Engineer: How does a small helical binder grip a surface where nonpolar patches are mixed with acidic and basic side chains? The target is a bacterial YlxR family protein, and the binder is a 63-residue minibinder.

Target: MTEQGTHTKRQRTCISCGVTTDKATLMRIVRTPKGTPEFDAGGRAAGRGAYVCSSECFAAAMKKKKLDRALKTTLDSDDYERIAACVASYEREVRE

Starting binder: MSKLTDDDIEDIIIITIIITIIITKEIIKYNKGKNKGETKKIVEAVVKIAKEIRKAIIKAAKS

In silico complex, binder last:
């Protein structure tokens, strides 16, 4: 039995740049069970999730529709706007 | 130009969202450690204004 059973930090991959790192350093965007895409500041919201490193990675993912693919849903401009503001605010307030 | 393509409309929408990111980051930077309640209200207003501008652009493009 491997004694590495202590859980290491859970890692996730940024959908934009492909880096795999501790999920605590990434921002999570979720499709809730209701079907709405939302920014998940706490990282605990139910639903399918996608991760991005930064607001730059979020913008790149938006341009290439990677977020739509990752969440298996179509985001409209209101969805992107709402999430973009959350991403920008979180990046500045929490990580700086 | 008398009309915009669907690709042009999508590009405009993407640009407005990128501008929102930039403005929000600058607002947060400017208000670092100060008036957090006021900062949140300003960010919400920027988002609301951006949504209204985008809706107007889409309506004009579809006319």
């Amino acid at each position: 039995m491997t004694e590495q059973g202590t859980h290491t930090k859970r890692q996730r991959t940024c959908i934009s740049c492909g880096v795999t790192t501790d999920k605590a350093t990434l921002m999570r965007i979720v499709r809730t069970p209701k079907g709405t895409p939302e920014f998940d500041a706490g990282g605990r919201a139910a639903g399918r999730g996608a991760y991005v490193c930064s607001s730059e990675c979020f913008a790149a993912a938006m341009k290439k529709k990677k977020l739509d693919r990752a969440l298996k849903t179509t985001l409209d401009s209101d969805d992107y706007e709402r999430i973009a503001a959350c991403v920008a605010s979180y990046e500045r307030e929490v990580r700086e | 130009m008398s009309k915009l393509t669907d690709d042009d409309i999508e590009d405009i929408i993407i640009i407005t969202i990128i501008i929102t990111i930039i403005i929000t980051k600058e607002i947060i930077k400017y208000n670092k450690g100060k008036n957090k309640g006021e900062t949140k209200k300003i960010v919400e207003a920027v988002v609301k204004i951006a949504k209204e501008i985008r809706k107007a652009i889409i309506k004009a493009a579809k006319s």

Analyst: It has to cover the nonpolar patches while leaving the charged groups either a partner or access to water. The structures here are models, and every effect on binding is a computed judgement of the interface, not a measurement.

At the start, the binder's first helix lays Ile17 on target Met62 and Tyr80, and Ile21 on target Phe58 and Ala84. Its second helix reaches target Glu81. This design is the first incumbent, the best so far, against which new mutations are compared.

Engineer: Would ordering p.Ile18Tyr with p.Lys51Tyr give me a better binder?

Analyst: No, the prediction is an equivalent binder, so the incumbent stays. On the first helix, Ile18 only grazes the target, whereas Tyr18 rests on target Ala59 and Met62. On the second, Tyr51 lies against target Asp78, where Lys51 lay against Glu81. The rings find surface to cover, but with no net benefit.

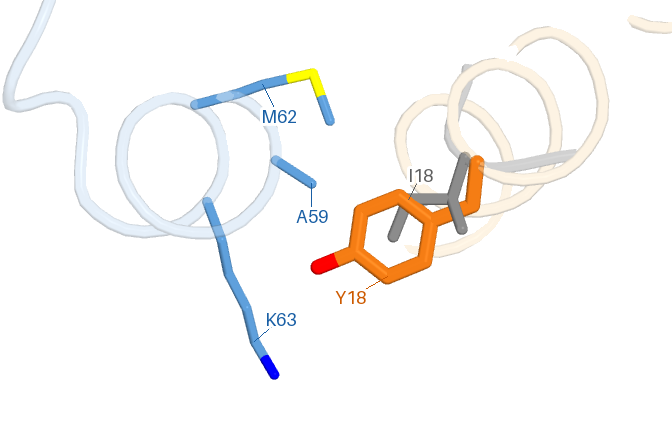
Binder p.Ile18Tyr near target Ala59, Met62 and Lys63, with the old side chain gray, the new one orange and target residues blue. The close-ups each come from a single predicted structure, whose polar contacts are dashed; a bond that most other predictions lack is treated as absent in the text.

Engineer: Does p.Ile28Val bring about stronger binding than the incumbent's?

Analyst: Yes, stronger binding is predicted, and Val28 is carried forward. Late in the first helix, it sits against target Ser89 and Arg92, just as isoleucine did. Elsewhere, binder Lys51 gains contact with target Asp78, and binder Arg54 stops packing against target Glu81. Losing one carbon may let the helix settle more comfortably, though the contacts give no clear cause.

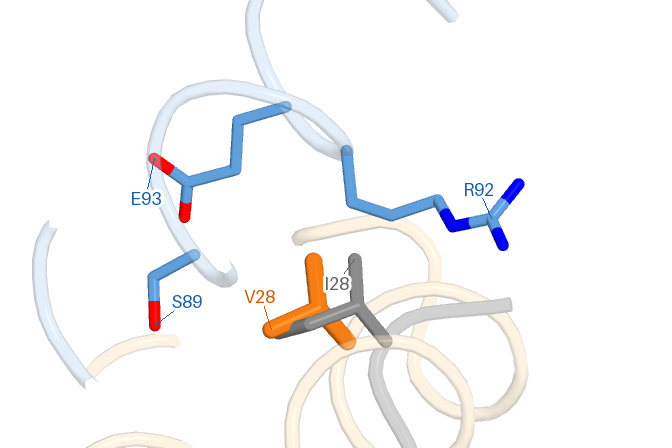
Binder p.Ile28Val beside target Ser89, Arg92 and Glu93.

Engineer: True or false: with p.Ile18Met and p.Lys25Tyr, the binder no longer binds as well as the incumbent.

Analyst: True, it is predicted to bind less well. Binder Lys25, on the first helix, hydrogen-bonds to target Ser55 and forms a salt bridge with target Glu91. Tyr25 leans on target Glu91 and Arg92 but makes neither bond. Met18 also loosens the contact Ile18 now has with target Ala59. Losing the lysine's charge is a plausible cause, although the pair cannot be separated here.

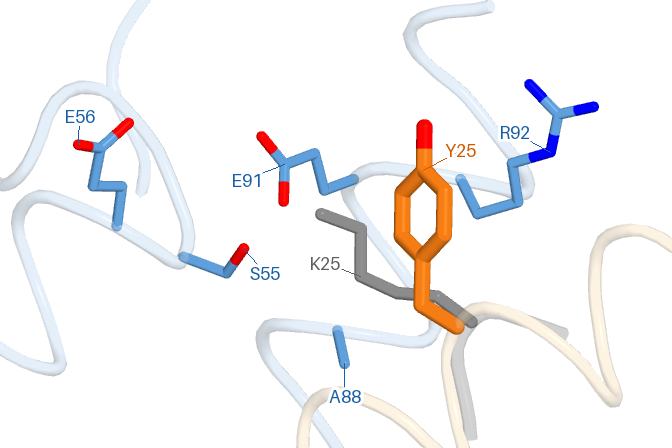
Binder p.Lys25Tyr among target Ser55, Glu56, Ala88, Glu91 and Arg92.

Engineer: Does the p.Arg54Trp variant bind the target more tightly than the incumbent?

Analyst: No, modelled binding is far weaker. From the second helix, Arg54 hydrogen-bonds to target Ser77 and pairs with target Asp78 and Glu81. Tryptophan keeps only the packing against Ser77. A bulky, uncharged ring seems ill suited to this acidic patch, though this round cannot distinguish added bulk from lost charge.

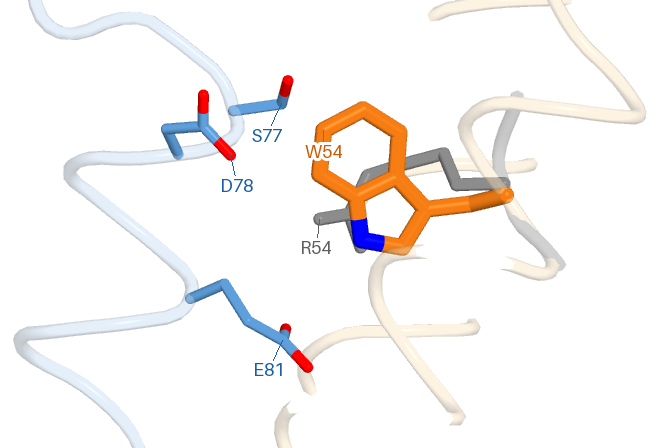
Binder p.Arg54Trp facing target Ser77, Asp78 and Glu81.

Engineer: Does p.Thr20His outperform the incumbent at binding?

Analyst: No, it is predicted to underperform badly. Thr20, midway along the first helix, both nestles against target Glu81 and hydrogen-bonds to it. Histidine hardly reaches that glutamate, and binder Lys51 loses contact with target Asp78. The spot probably needs a small hydrogen-bond donor, with a reach and angle that the larger ring cannot reproduce.

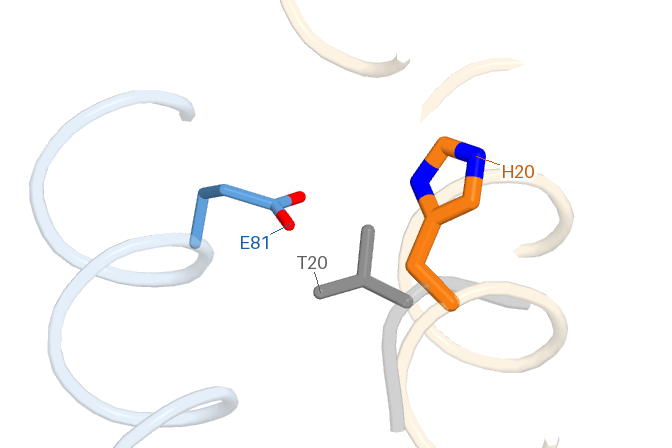
Binder p.Thr20His next to target Glu81.

Engineer: Is the combination of p.Ile18Val, p.Lys25Pro and p.Val47Ile a gain in affinity?

Analyst: No, predicted affinity drops sharply, and the model cannot place the binder reliably. In the incumbent, Ile18 touches target Ala59, and Val47 on the second helix touches target Glu81. Proline is a natural suspect, since it removes Lys25's polar bonds and a backbone hydrogen bond within the helix, but the other mutations may contribute.

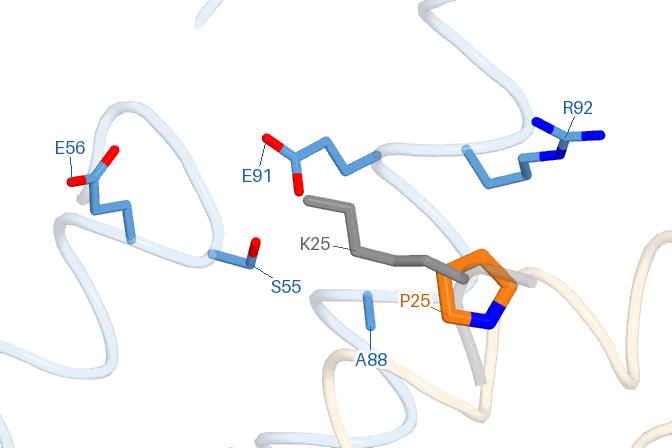
Binder p.Lys25Pro with target Ser55, Glu56, Ala88, Glu91 and Arg92.

Engineer: Would I get a better binder by ordering p.Val28Arg, p.Lys29Tyr and p.Val47Glu together?

Analyst: No, expect a much worse one, with no dependable binding arrangement. Binder Val28 and Lys29 both lie against target Arg92, and binder Val47 against target Glu81. The mutations would put arginine beside arginine and glutamate beside glutamate. Repulsion or crowding could explain the loss, but no single mutation can be blamed.

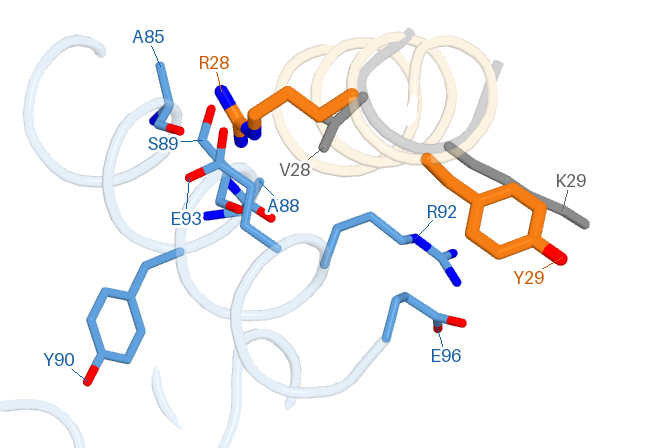
Binder p.Val28Arg and p.Lys29Tyr, overlaid on the earlier design's pose, near target Ser89, Arg92 and Glu93.

Engineer: Do p.Val43Tyr, p.Ala50Arg and p.Arg54Lys bring about stronger binding?

Analyst: No, computed binding weakens greatly, and the binder's position becomes uncertain. All lie on the second helix, where Val43 skims target Ala85 and Ser89, and Ala50 skims target Glu81. Much larger side chains there might push the helix away. Lys54 keeps the charge that paired with target Asp78 and Glu81, but its own effect is unknown.

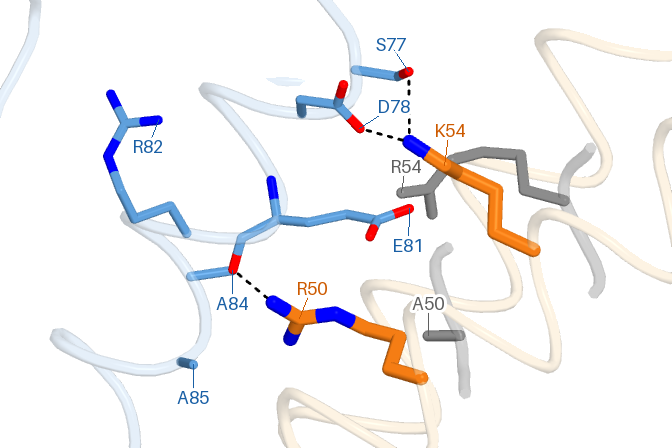
Binder p.Arg54Lys and p.Ala50Arg near target Ser77, Asp78 and Glu81.

Engineer: True or false: p.Lys36Arg with p.Arg54Gly binds less well than the incumbent.

Analyst: False, it is predicted to bind about as well, and the incumbent stays. Gly54 gives up the arginine's bonds to target Ser77, Asp78 and Glu81. Meanwhile, at the start of the second helix, Arg36 forms a salt bridge with target Glu93, which Lys36 only brushed. That may compensate, or tryptophan's earlier trouble may have been mostly bulk. Either way, Arg54 is dispensable in this pairing.

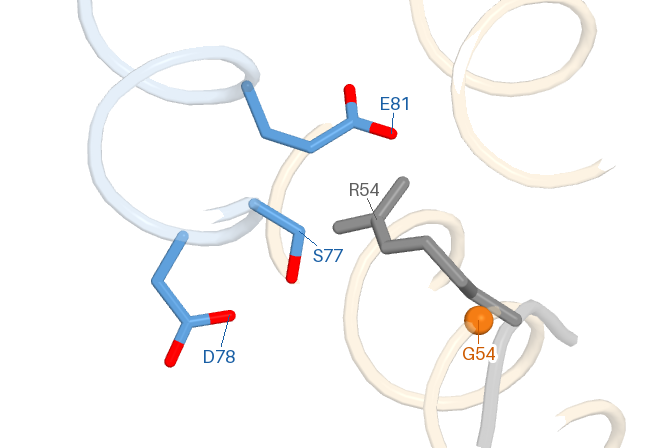
Binder p.Arg54Gly opposite target Ser77, Asp78 and Glu81.

Engineer: With p.Thr24Val and p.Lys29Glu, does the binder hold the target more tightly?

Analyst: Yes, it is predicted to, and both mutations enter the incumbent. Val24 covers target Ala88 and Ser89 as threonine did, with a methyl replacing the hydroxyl, which may suit a spot shielded from water. Glu29 has less contact with target Arg92 than lysine had, but removes a positive charge beside it. Binder Lys32 gains a hydrogen bond to Arg92's backbone, while binder Lys25 loses its backbone hydrogen bond with that residue. The credit belongs to the pair.

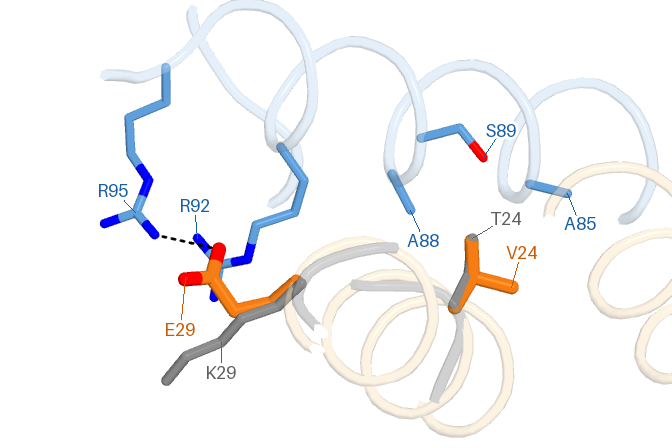
Binder p.Thr24Val and p.Lys29Glu along target Ala85, Ala88, Ser89, Arg92 and Arg95.

Engineer: Does the p.Ile17Asn variant outperform this incumbent?

Analyst: No, it falls far short in the prediction, with no convincing docked position. Binder Ile17 rests on target Met62 and Tyr80, a nonpolar surface. Asparagine offers a polar amide that is costly to bury, so it probably removes an anchor of the first helix.

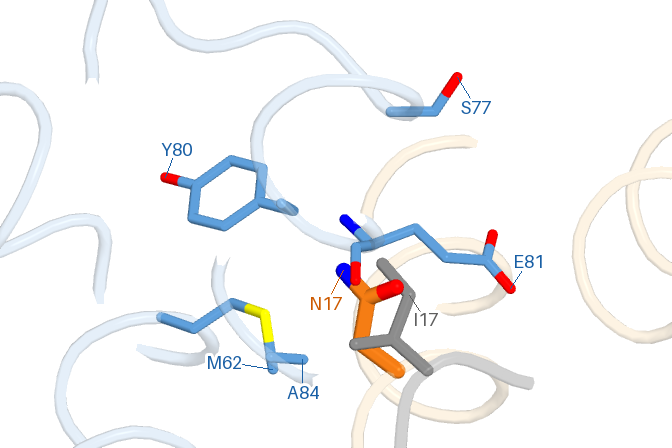
Binder p.Ile17Asn near target Met62, Tyr80 and Ala84.

Engineer: Are p.Ile17Leu, p.Ile18Ala and p.Ala50Gly together a gain in affinity?

Analyst: No, they greatly reduce predicted affinity. Leu17 still meets target Met62 and Tyr80, and adds Glu81. Ala18 loses even a light touch on the target, and Gly50, a poor helix former, remains marginal. Binder Thr20 loses both its hydrogen bond and its packing with target Glu81. The combination may shift the helices, so leucine alone is not shown to be harmful.

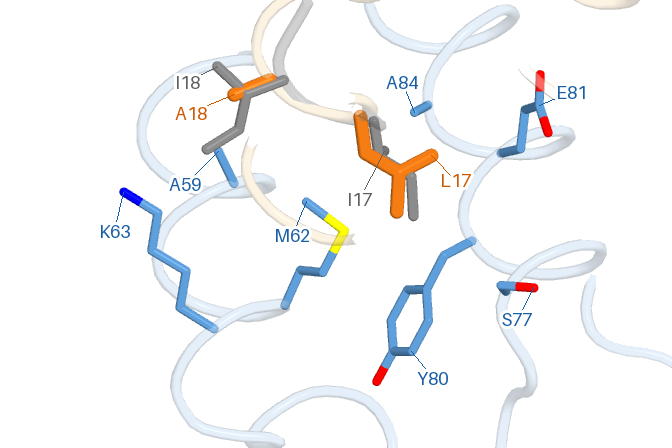
Binder p.Ile17Leu and p.Ile18Ala near target Ala59, Met62, Lys63, Tyr80 and Glu81.

Engineer: Would ordering p.Lys25Tyr on its own give me a better binder?

Analyst: No, the prediction is a far worse binder with no settled pose. In this incumbent, Lys25 bridges target Glu56 and Glu91 and hydrogen-bonds to target Ser55. With the mutation isolated, the lysine clearly matters in the model, probably because its flexible, charged tip satisfies those polar groups in a way tyrosine cannot.

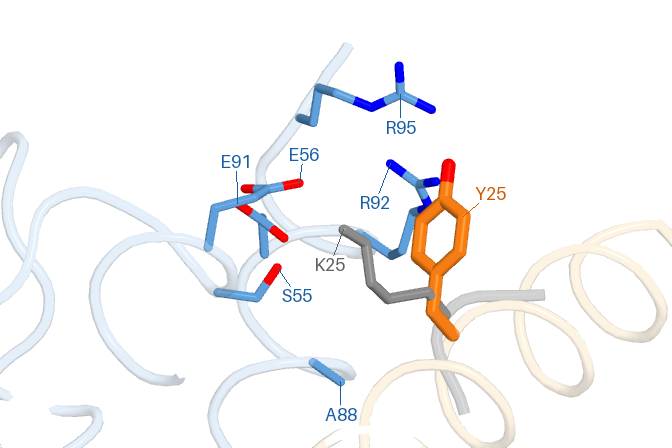
Binder p.Lys25Tyr, overlaid on the earlier design's pose, near target Ser55, Glu56, Glu91 and Arg92.

Engineer: Does p.Glu29Gln bring about stronger binding?

Analyst: No, modelled binding roughly matches the incumbent's, so Glu29 stays. Glutamine lies against target Arg92, which glutamate only skirted. Since a neutral side chain does as well, the negative charge itself seems to add little.

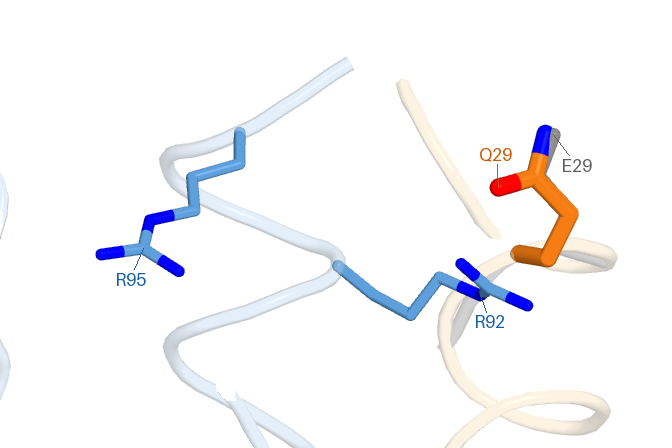
Binder p.Glu29Gln beside target Arg92 and Arg95.

Engineer: True or false: p.Tyr30Glu with p.Ile42Leu weakens binding.

Analyst: False, predicted binding is about the same, and neither is kept. Binder position 30 on the first helix and position 42 on the second make no lasting target contact before or after, which probably explains the tolerance.

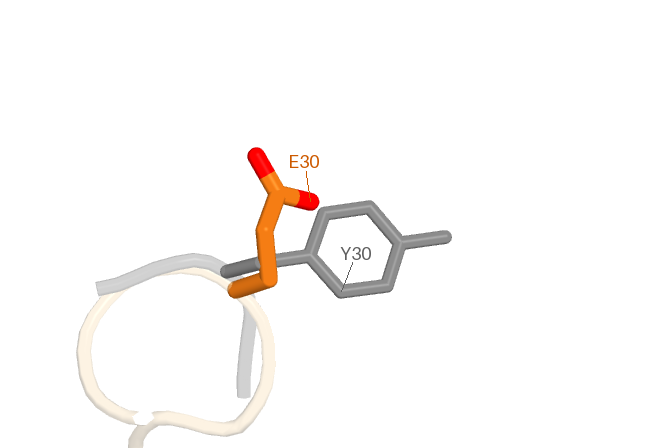
Binder p.Tyr30Glu, with no target residue close enough to draw.

Engineer: Does the variant with p.Asn35Asp, p.Ala50Met and p.Lys51Pro bind more tightly?

Analyst: Yes, tighter binding is predicted, and all three are carried forward. Met50 lies against target Glu81, which alanine scarcely reached, while Pro51 largely gives up lysine's contacts with target Asp78 and Glu81. Asp35, in the connecting loop, stays clear of the target as asparagine did. On the first helix, Ile21 gains target Ala88 and Val24 gains target Ala85. The binder may be seating itself more closely, but no one mutation can take the credit, and proline in a helix is usually a risk.

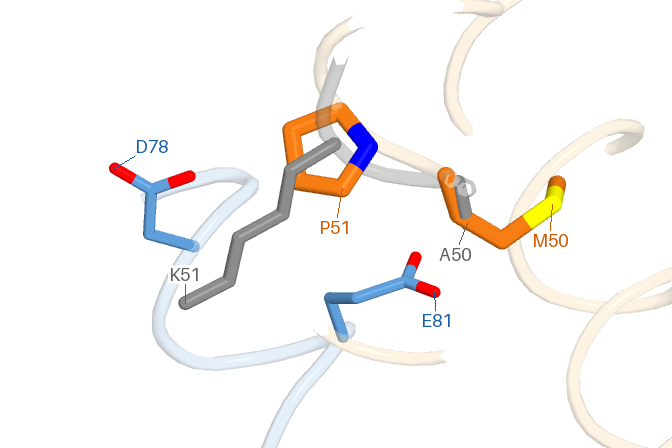
Binder p.Lys51Pro and p.Ala50Met near target Asp78 and Glu81.

Engineer: Does p.Lys62Gln outperform the incumbent?

Analyst: No, they are predicted to perform alike, and the lysine stays. Binder position 62, near the end of the second helix, has no persistent target contact in either form, so its charge appears to matter little.

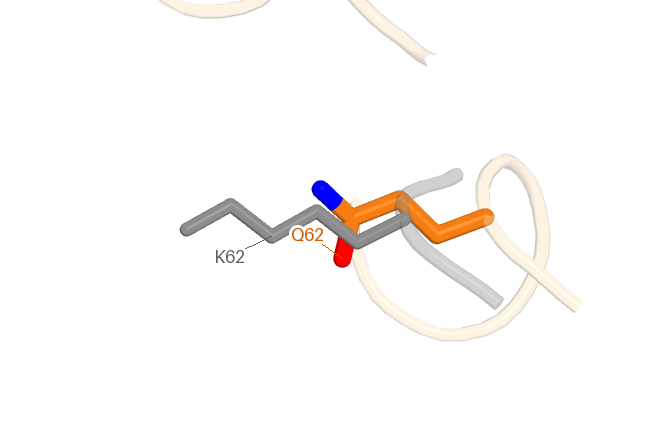
Binder p.Lys62Gln, with no target residue near enough to show.

Engineer: Do p.Lys32Thr, p.Val47Ile and p.Arg54Trp add up to a gain in affinity?

Analyst: No, computed affinity falls steeply, and no trustworthy complex emerges. Threonine is probably too short to replace the hydrogen bond from binder Lys32, in the loop, to the backbone of target Arg92. Ile47 adds bulk where valine only grazed the target. Trp54 removes the salt bridge to target Glu81 and was damaging alone, so it is a likely contributor.

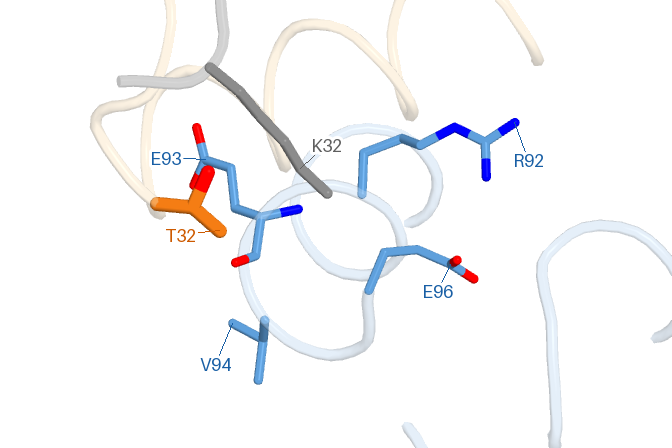
Binder p.Lys32Thr, overlaid on the earlier design's pose, near target Arg92, Glu93, Val94 and Glu96.

Engineer: Would ordering p.Ile17Lys with p.Glu29Ala give me a better binder?

Analyst: No, a far worse one is predicted, again without a reliable pose. Lys17 would bring a charge onto target Met62 and Tyr80, where isoleucine sat. Binder Glu29 only skirts target Arg92, so position 17 is the likelier cause. That fits the asparagine result, although alanine's share is untested.

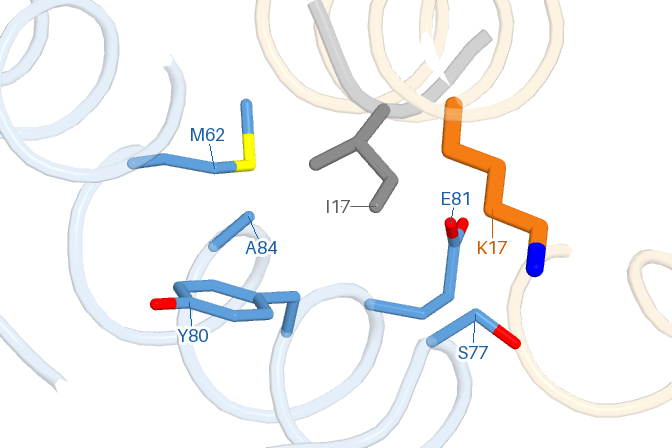
Binder p.Ile17Lys, overlaid on the earlier design's pose, near target Met62, Tyr80 and Ala84.

Engineer: Which design comes out best overall?

Analyst: The one carrying p.Thr24Val, p.Ile28Val, p.Lys29Glu, p.Asn35Asp, p.Ala50Met and p.Lys51Pro. It is predicted to bind far better than the start, with a confidently modelled interface.

Final binder: MSKLTDDDIEDIIIITIIITIIIVKEIVEYNKGKDKGETKKIVEAVVKIMPEIRKAIIKAAKS

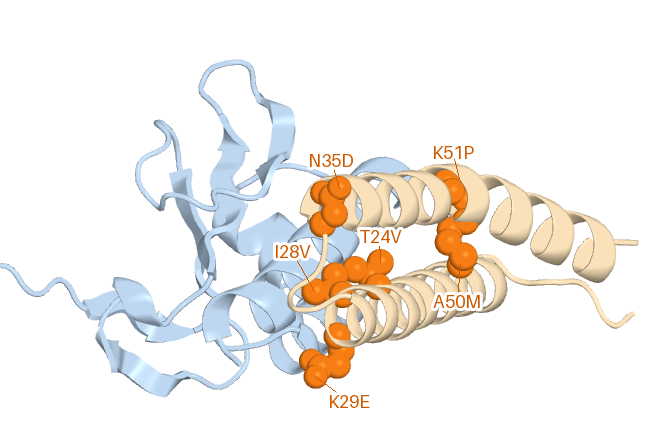
The whole final complex, with the target pale blue, the binder pale orange and side chains that differ from the start as orange spheres.

Engineer: What does this target want from a binder?

Analyst: The predictions favor a nonpolar stripe along the binder's first helix. Ile17 covers target Met62 and Tyr80, Ile21 covers target Phe58, Ala84 and Ala88, and compact valines at 24 and 28 fit along target Ala85, Ala88, Ser89 and Arg92.

Beside that stripe they favor well-placed polar groups: a small donor, binder Thr20, for target Glu81, and a flexible cation, binder Lys25, for target Ser55 and Glu91. The best design also sets Met50 and Arg54 against target Glu81, pairs binder Glu10 with target Lys65, and reaches target Arg92's backbone with Lys32, though none of these is shown to be essential.

They disfavor polar or charged side chains at binder position 17, histidine at 20, tyrosine at 25 and tryptophan at 54. Combinations that put like charges together or crowd the second helix also fare poorly in the models.